# Designing an antibody Fv against a Bradyrhizobium GIY-YIG nuclease family protein

Target, a GIY-YIG nuclease family protein from Bradyrhizobium: MTIQNPKPSDGKRIHGVYWLHLPEHTDPFTQGYVGITHRKSRQKEHRDSRRIPSGFIFTVLAENLTRFEAATMEWEHRKERNIGWNTKKGGGKFIRALMASGASPNV

Starting Fv, numbered sequentially along each chain: VH: EVQLLESGGGLVQPGGSLRLSCAASGFTFSKYVMSWVRQAPGKGLEWVSAINEDGDDTYYADSVKGRFTISRDNSKNTLYLQMNSLRAEDTAVYYCARPRLYGNPEPYLWGRGTLVTVSS VL: QSVLTQPPSVSAAPGQKVTISCSGSSSNIGLFYVSWYQQLPGTAPKLLIYDTSKRPSGIPDRFSGSKSGTSATLGITGLQTGDEADYYCGTFDYSLESLVFGGGTKLTVL

Structure prediction before any mutation:
């Protein structure tokens, strides 16, 4: 079974974008960790992770997103490696290829 | 003034290699995705390759995968295309391009092009 | 040949208008905005229209773009002899995961 690339058409709106941060953090574009989830289980996973400082705050940046919308927002926040607590670029390879082409999805 | 200037084109035999360069000026090169687009004589435009800002994401058209390598040196404001195992169908003018960023109204920029001729 | 299909040529007199079509599919124009490029004789292409209908700074409003379903259209009114050029549509293709172009349309102004 191959996971299909995110498509800019309407899909199930079950995804969200979250931000893990310290109380003094003010900017998700440069600080903390930004990720995608379709439920709050990602918060528990990060609390068990040695990569993320204990005592982090979990903030919802957006919810009720399609997979494509969530991936695009993650890309917007993490265009490069090693921003904040993220080590990888956001959005996944397909979203990054689309953005590198200079094209824009229908909205 | 914003400029993209390609060089390194020329005549080469099938199976040969060339390295194209594109010198960028007038903008912060390291902040932009860059690409190569080619145009065979009397034909239309064909996207070839793209590379992200820091150079660790590369993308290729199927027609050139495994033969061409895109790279950049941000300290020299220079984009490169290493072309190996050249074929007659690779004959084209090769344009260096700065694609438009998503959500940004700035224009998609093109260099003047450099001609690559692959012929016996 | 080309993923996007354009008429090979169009022509009209100065002052008239023309349209140039670009036919694609649900994997490209149906999902992504379309750009148009003008290539004057002997020169590099130049962005003419982005996001299907928007003009970059310096492009006069007699150039317009639109799309419907899987087809896009470039409109040019008040034709001038300086508009004589090749015109290309371009967009992203979901299946190819790459930018694709039309075969180009030569505009002759007579």
């Amino acid at each position: 079974m191959t996971i299909q690339n995110p498509k800019p058409s309407d899909g199930k709106r079950i995804h969200g974008v979250y931000w893990l941060h310290l109380p003094e953090h003010t900017d998700p574009f440069t600080q903390g960790y930004v990720g995608i989830t379709h439920r709050k289980s990602r918060q528990k996973e990060h609390r068990d992770s040695r990569r993320i400082p204990s005592g982090f705050i979990f903030t919802v940046l957006a919810e009720n997103l399609t997979r494509f919308e969530a991936a695009t927002m993650e890309w917007e926040h993490r265009k490069e490696r090693n921003i904040g607590w993220n080590t990888k670029k956001g959005g996944g390879k397909f979203i990054r290829a689309l953005m590198a082409s200079g094209a824009s999805p229908n909205v | 003034e914003v400029q993209l200037l390609e060089s390194g084109g020329g005549l080469v035999q099938p199976g040969g290699s060339l390295r194209l360069s594109c010198a960028a000026s007038g903008f912060t090169f390291s902040k932009y995705v860059m690409s190569w687009v080619r145009q065979a004589p009397g034909k239309g435009l064909e996207w070839v390759s793209a590379i992200n800002e820091d150079g660790d994401d590369t993308y290729y058209a199927d027609s050139v995968k495994g033969r061409f390598t895109i790279s950049r040196d941000n300290s020299k404001n220079t984009l490169y295309l290493q072309m190996n195992s050249l074929r007659a169908e690779d004959t084209a003018v090769y344009y260096c391009a700065r694609p438009r960023l998503y959500g940004n109204p700035e224009p998609y920029l093109w260099g003047r092009g450099t001609l690559v001729t692959v012929s016996s | 040949q080309s993923v996007l299909t354009q008429p090979p040529s169009v022509s009209a007199a100065p002052g008239q208008k023309v349209t140039i079509s670009c036919s694609g599919s649900s994997s490209n124009i149906g999902l992504f905005y379309v750009s148009w490029y003008q290539q004057l004789p002997g020169t590099a292409p130049k962005l003419l229209i982005y996001d299907t209908s928007k003009r970059p700074s310096g492009i006069p409003d007699r150039f317009s773009g639109s799309k419907s379903g899987t087809s896009a259209t470039l409109g040019i009114t008040g034709l001038q002899t300086g508009d004589e050029a090749d015109y290309y549509c371009g967009t992203f293709d979901y299946s190819l995961e790459s930018l694709v172009f039309g075969g180009g349309t030569k505009l002759t102004v007579l």

All structures and binding outcomes here are computed, not measured.

## Step 1: heavy Y102->I and light Y94->L

Heavy Y102 touches target W75, M99, S104 and P105; light Y94 hydrogen-bonds to target Q4 and N5 and touches K7 and F94. Do isoleucine and leucine here favour predicted binding?

They strongly disfavour it, leaving no reliable pose. Losing either aromatic ring could be responsible.

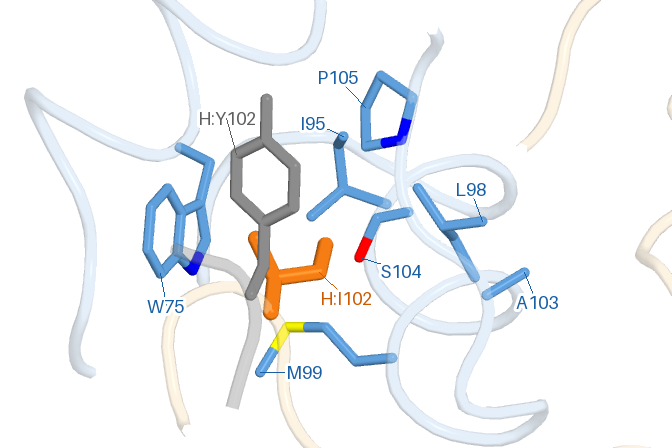
Heavy Y102->I (old side chain gray, new orange) with target residues in blue, including W75, M99 and P105. Throughout, dashed lines are the polar contacts of just the one model drawn; the discussion ignores those that don't recur across predictions.

## Step 2: heavy D54->G and light F92->W

Heavy D54 forms a salt bridge with target K89, and light F92 nestles against target F94, A97, L98, S101 and A103. Do these changes give the target a stronger predicted partner?

No, a far weaker one, with no dependable placement. Tryptophan may crowd the target helix, though the changes are not tested separately.

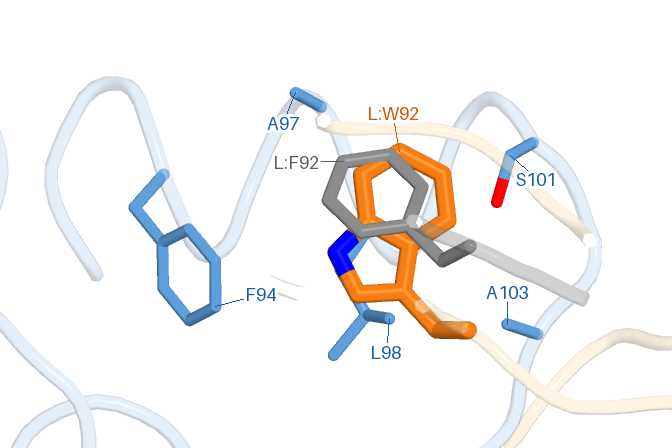
Light F92->W with target F94, A97 and L98.

## Step 3: heavy V33->E

Heavy V33 rests against target A100. Does glutamate weaken or strengthen the modelled association?

It weakens it greatly, and no convincing complex emerges. Burying a charge against alanine's methyl group is probably costly.

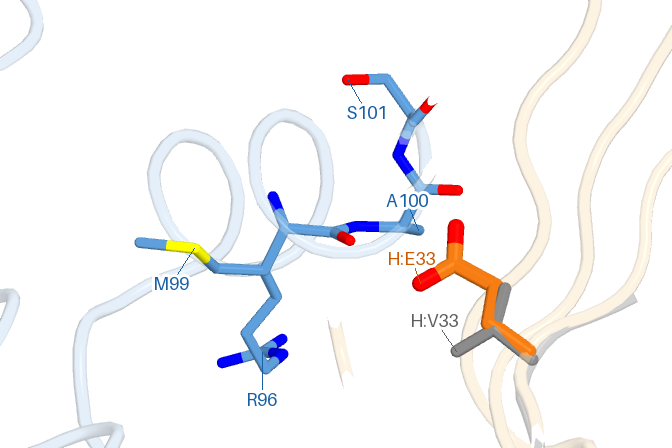
Heavy V33->E, laid onto the reference pose, near target A100.

## Step 4: light L31->F

Light L31 touches target P8, while its backbone hydrogen-bonds to target N106. What word describes phenylalanine's predicted effect on binding?

Decline, and a steep one. The pose becomes uncertain, perhaps because the ring displaces the loop holding target N106.

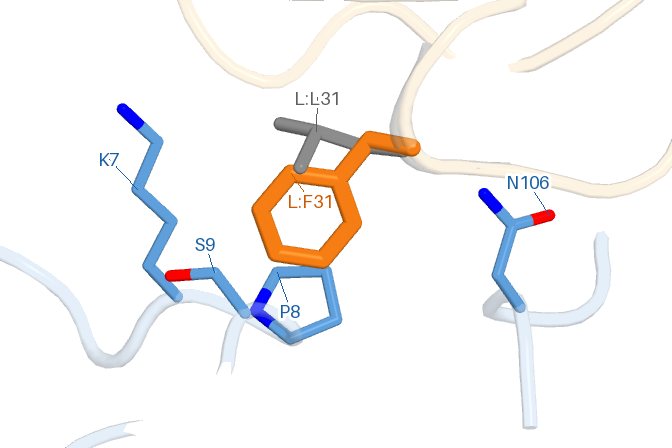
Light L31->F, laid onto the reference pose, near target P8 and N106.

## Step 5: light D51->S

Light D51 hydrogen-bonds to target S104. Is predicted binding diminished with serine?

Yes, severely, with no trustworthy pose. Shorter, uncharged serine may miss that partner or alter the neighbouring loops.

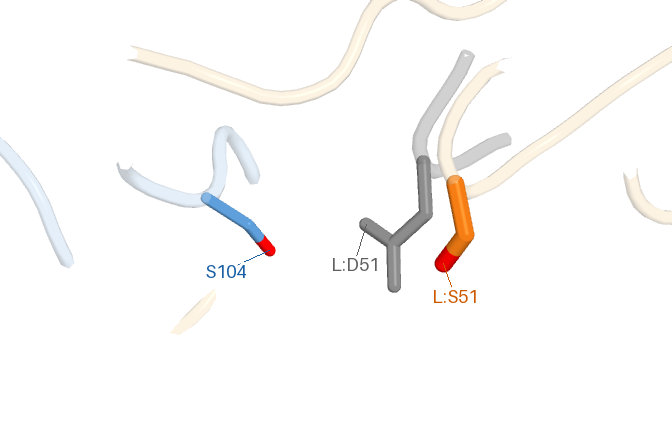
Light D51->S, laid onto the reference pose, near target S104.

## Step 6: light L31->I

Light L31, in contact with target P8 and N106, becomes its isomer. Is that bad news for predicted binding?

Yes, very bad: no reliable complex forms. Isoleucine branches nearer the backbone, and its failure alongside phenylalanine suggests that leucine's shape matters beyond its hydrophobicity.

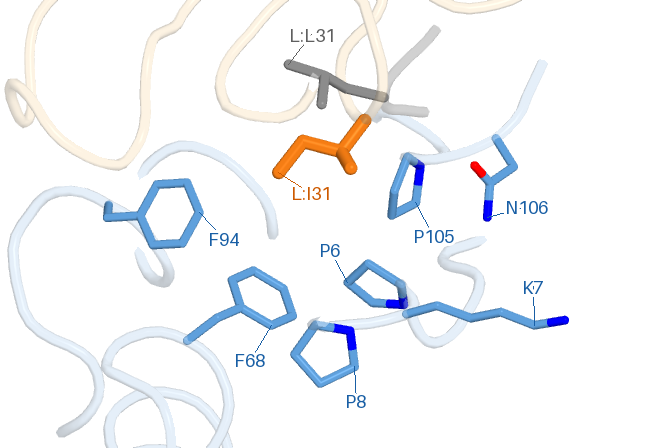
Light L31->I with target K7, P8 and N106.

## Step 7: heavy P99->F and light F32->I

Heavy P99 meets target S101, and light F32 lies against target P8, L98 and P105. Does this pair of changes favour or disfavour computed binding?

It heavily disfavours it, leaving the pose unresolved. Losing proline's rigidity or the light-chain ring's broad surface could explain this.

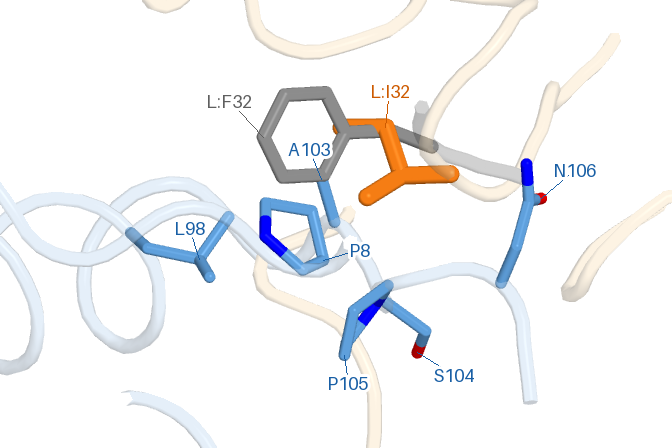
Light F32->I, laid onto the reference pose, near target P8, L98 and P105.

## Step 8: heavy Y59->N

Heavy Y59 covers target A97 and A100. Does asparagine make a stronger predicted partner?

No, a much weaker one, without a credible pose. A small polar amide probably cannot replace a ring over these nonpolar alanines.

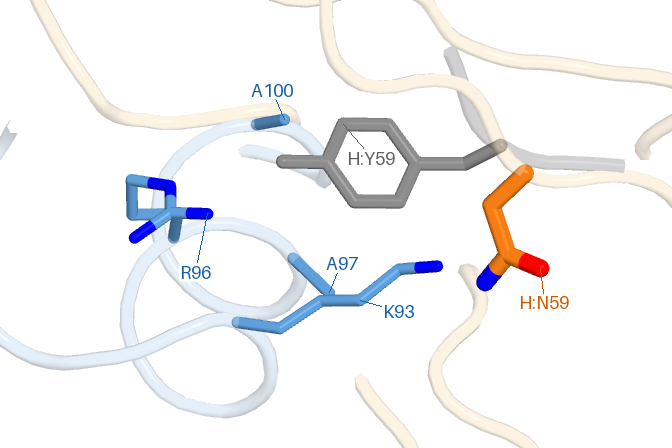
Heavy Y59->N, laid onto the reference pose, near target A97 and A100.

## Step 9: heavy Y59->F

The reference is still the starting design, with heavy Y59 over target A97 and A100. Does removing its hydroxyl weaken or strengthen the modelled association?

It strengthens it, and this variant becomes the reference. Heavy F59 keeps both alanine contacts and adds target K93 and R96, suggesting that a plain ring fits this helix face better. The gain comes despite lost hydrogen bonds from heavy R100 and light D51 to target S104, and from light Y94 to target Q4. Losing the light D51 bond is therefore unlikely to explain step 5 alone.

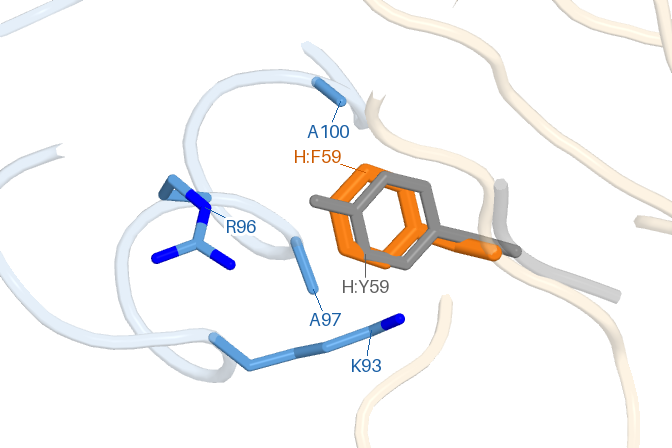
Heavy Y59->F with target K93, R96, A97 and A100.

## Step 10: heavy P99->V and light F92->S

Heavy P99 touches target S101, and light F92 sits against the target helix around L98. What is the predicted consequence of changing both?

Decline, a large one, with no settled pose. Serine may leave a hydrophobic gap, or valine may reshape the heavy loop.

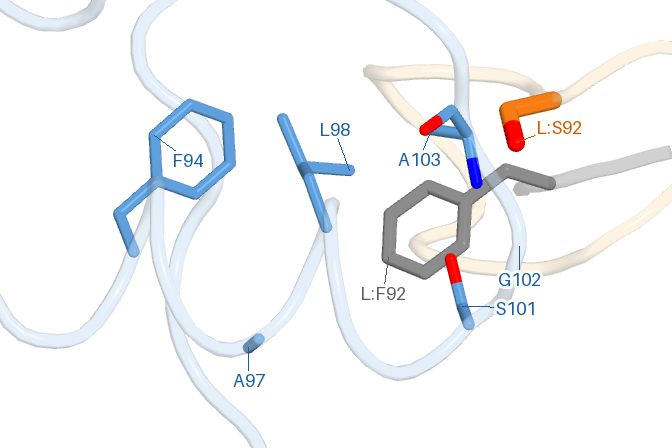
Light F92->S with target F94, A97 and L98.

## Step 11: heavy D54->Y

Heavy D54 pairs with target K89 but lies near the like-charged target E80. Does tyrosine diminish predicted binding?

No, it is about the same, and the reference stays. Heavy Y54 touches target K79 and E80, while the heavy D56 backbone gains a hydrogen bond to target K89. These contacts and reduced repulsion may offset the lost salt bridge.

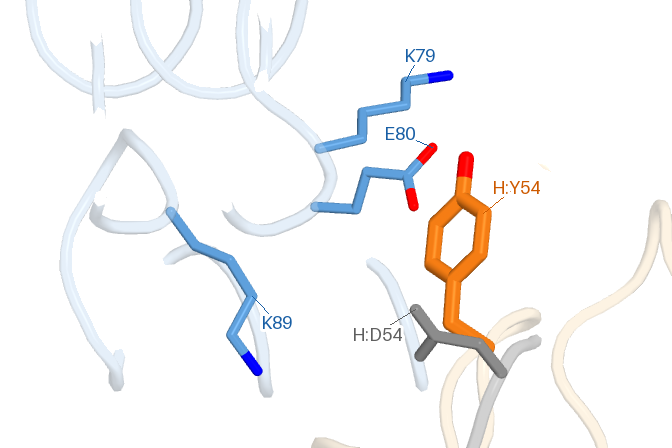
Heavy D54->Y with target K79, E80 and K89.

## Step 12: heavy N52->D

Heavy N52 only grazes target K89. Is aspartate bad news for predicted binding?

No, it is good news, and the change joins the reference. Heavy D52 forms a salt bridge with target K89, plausibly helping by adding charge without bulk. Heavy D56 also gains contact with target R81 and K89, and light D51 regains its bond to target S104, though light L31 loses touch with target K7.

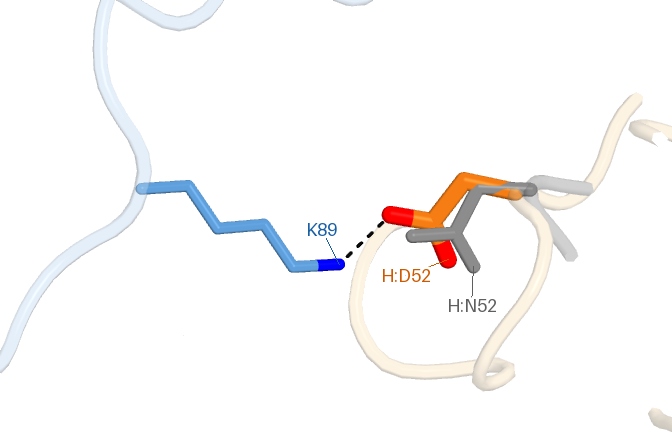
Heavy N52->D with target K89.

## Step 13: light Y94->S

Light Y94 hydrogen-bonds to the target N5 backbone and leans on target N5, K7 and F94. Does serine favour modelled binding?

It disfavours it, so tyrosine stays. Serine still touches target K7 and F94 but loses N5, suggesting that tyrosine's reach matters.

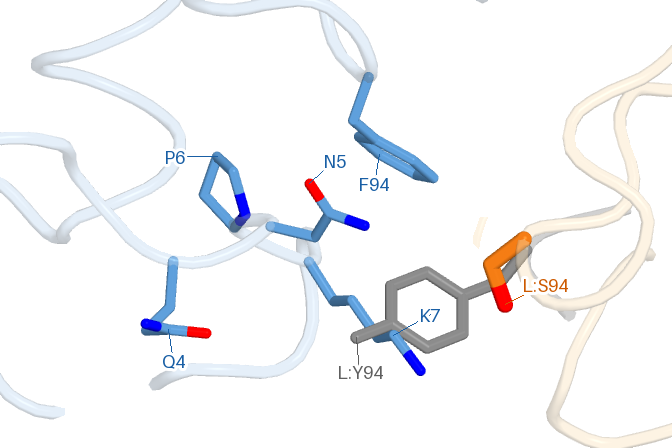
Light Y94->S with target N5, K7 and F94.

## Step 14: light G30->L

Light G30 hydrogen-bonds through its backbone to target N106. Does leucine make a stronger predicted partner than the reference?

No, a roughly equivalent one, so glycine stays. The backbone bond survives, presumably because it needs no particular side chain. Losing one bond from light L31 to target N106 and another from light D51 to target S104 apparently costs little.

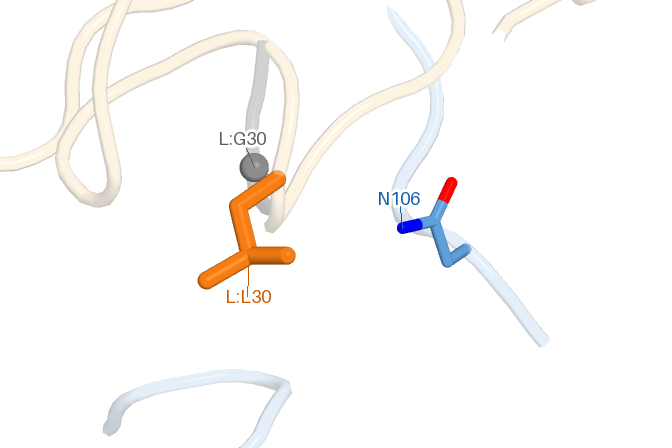
Light G30->L with target N106.

## Step 15: light Y33->E and light L99->Y

Light Y33 lies against target S104 and N106, bonding to both through its backbone; light L99 just brushes target S101. Do these changes weaken or strengthen the computed association?

They strengthen it, and both enter the reference. Light E33 keeps those contacts and adds a hydrogen bond to the target V107 backbone, while light Y99 settles against target S101 and A103. Light L31 loses a bond to target N106, and light F32 loses contact with target P105. Either change, or both, could supply the gain.

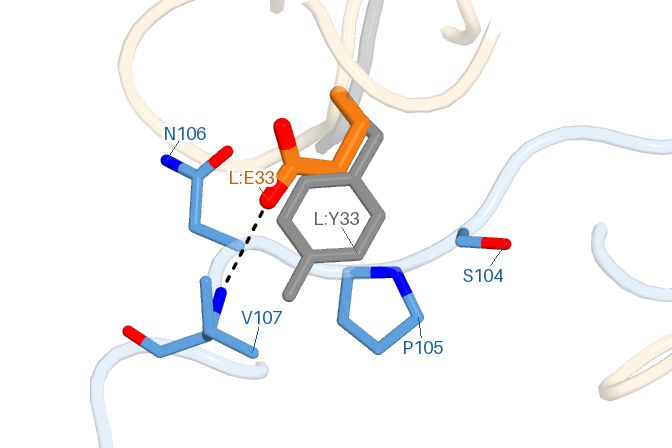
Light Y33->E with target S104, N106 and V107.

## Step 16: light Y99->F

Light Y99 contacts target S101 and A103. What is phenylalanine's predicted effect?

Negligible, so tyrosine stays. Both contacts persist, suggesting that the hydroxyl contributes little.

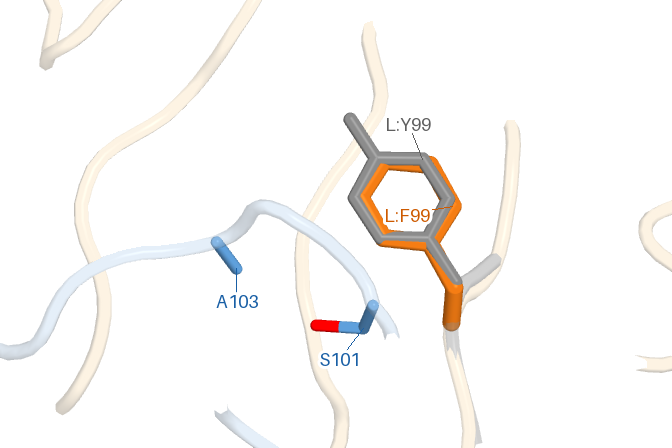
Light Y99->F with target S101 and A103.

## Step 17: heavy V33->E and light E33->G

Heavy V33 touches target A100, and light E33 holds target S104, N106 and V107. Is predicted binding diminished in this variant?

Yes, drastically, with no reliable pose, and the reference stands. The heavy change was damaging alone in step 3, so glycine's effect cannot be judged.

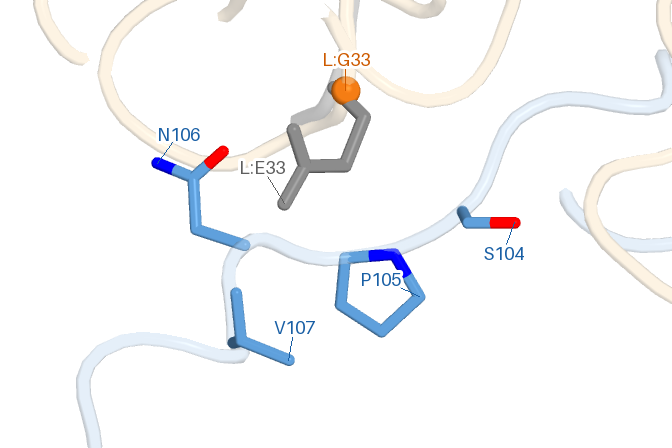
Light E33->G, laid onto the reference pose, near target S104, N106 and V107.

## The resulting design and what the target wants

The best design carries heavy N52->D, heavy Y59->F, light Y33->E and light L99->Y. It is predicted to bind far better than the start, with a confidently modelled interface.

Final sequence: VH: EVQLLESGGGLVQPGGSLRLSCAASGFTFSKYVMSWVRQAPGKGLEWVSAIDEDGDDTFYADSVKGRFTISRDNSKNTLYLQMNSLRAEDTAVYYCARPRLYGNPEPYLWGRGTLVTVSS VL: QSVLTQPPSVSAAPGQKVTISCSGSSSNIGLFEVSWYQQLPGTAPKLLIYDTSKRPSGIPDRFSGSKSGTSATLGITGLQTGDEADYYCGTFDYSLESYVFGGGTKLTVL

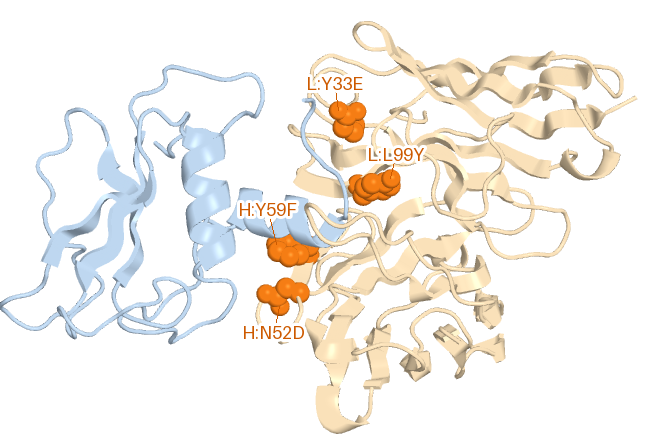
The final complex, with the target pale blue, the binder pale orange and changed side chains as orange spheres.

Along the target helix from K93 to S101, the predictions favour close-fitting nonpolar groups: phenylalanine at heavy 59 and valine at heavy 33. Paired changes also support, less directly, light F92, heavy P99 and an aromatic ring at light 99.

Around target K89 and R96, they favour acidic side chains, with heavy D52 joining D56 and D57; heavy 54 also tolerates tyrosine.

At the target's terminal loops, they favour light L31, D51 and Y94, with the first light-chain loop, including E33, offering backbone hydrogen bonds to target S104 and N106. The rings of light F32 and heavy Y102 also look worth keeping, though neither is tested alone.

The predictions argue against glutamate at heavy 33, small polar replacements at heavy 59 or light 51 and 94, and bulkier or differently branched side chains at light 31.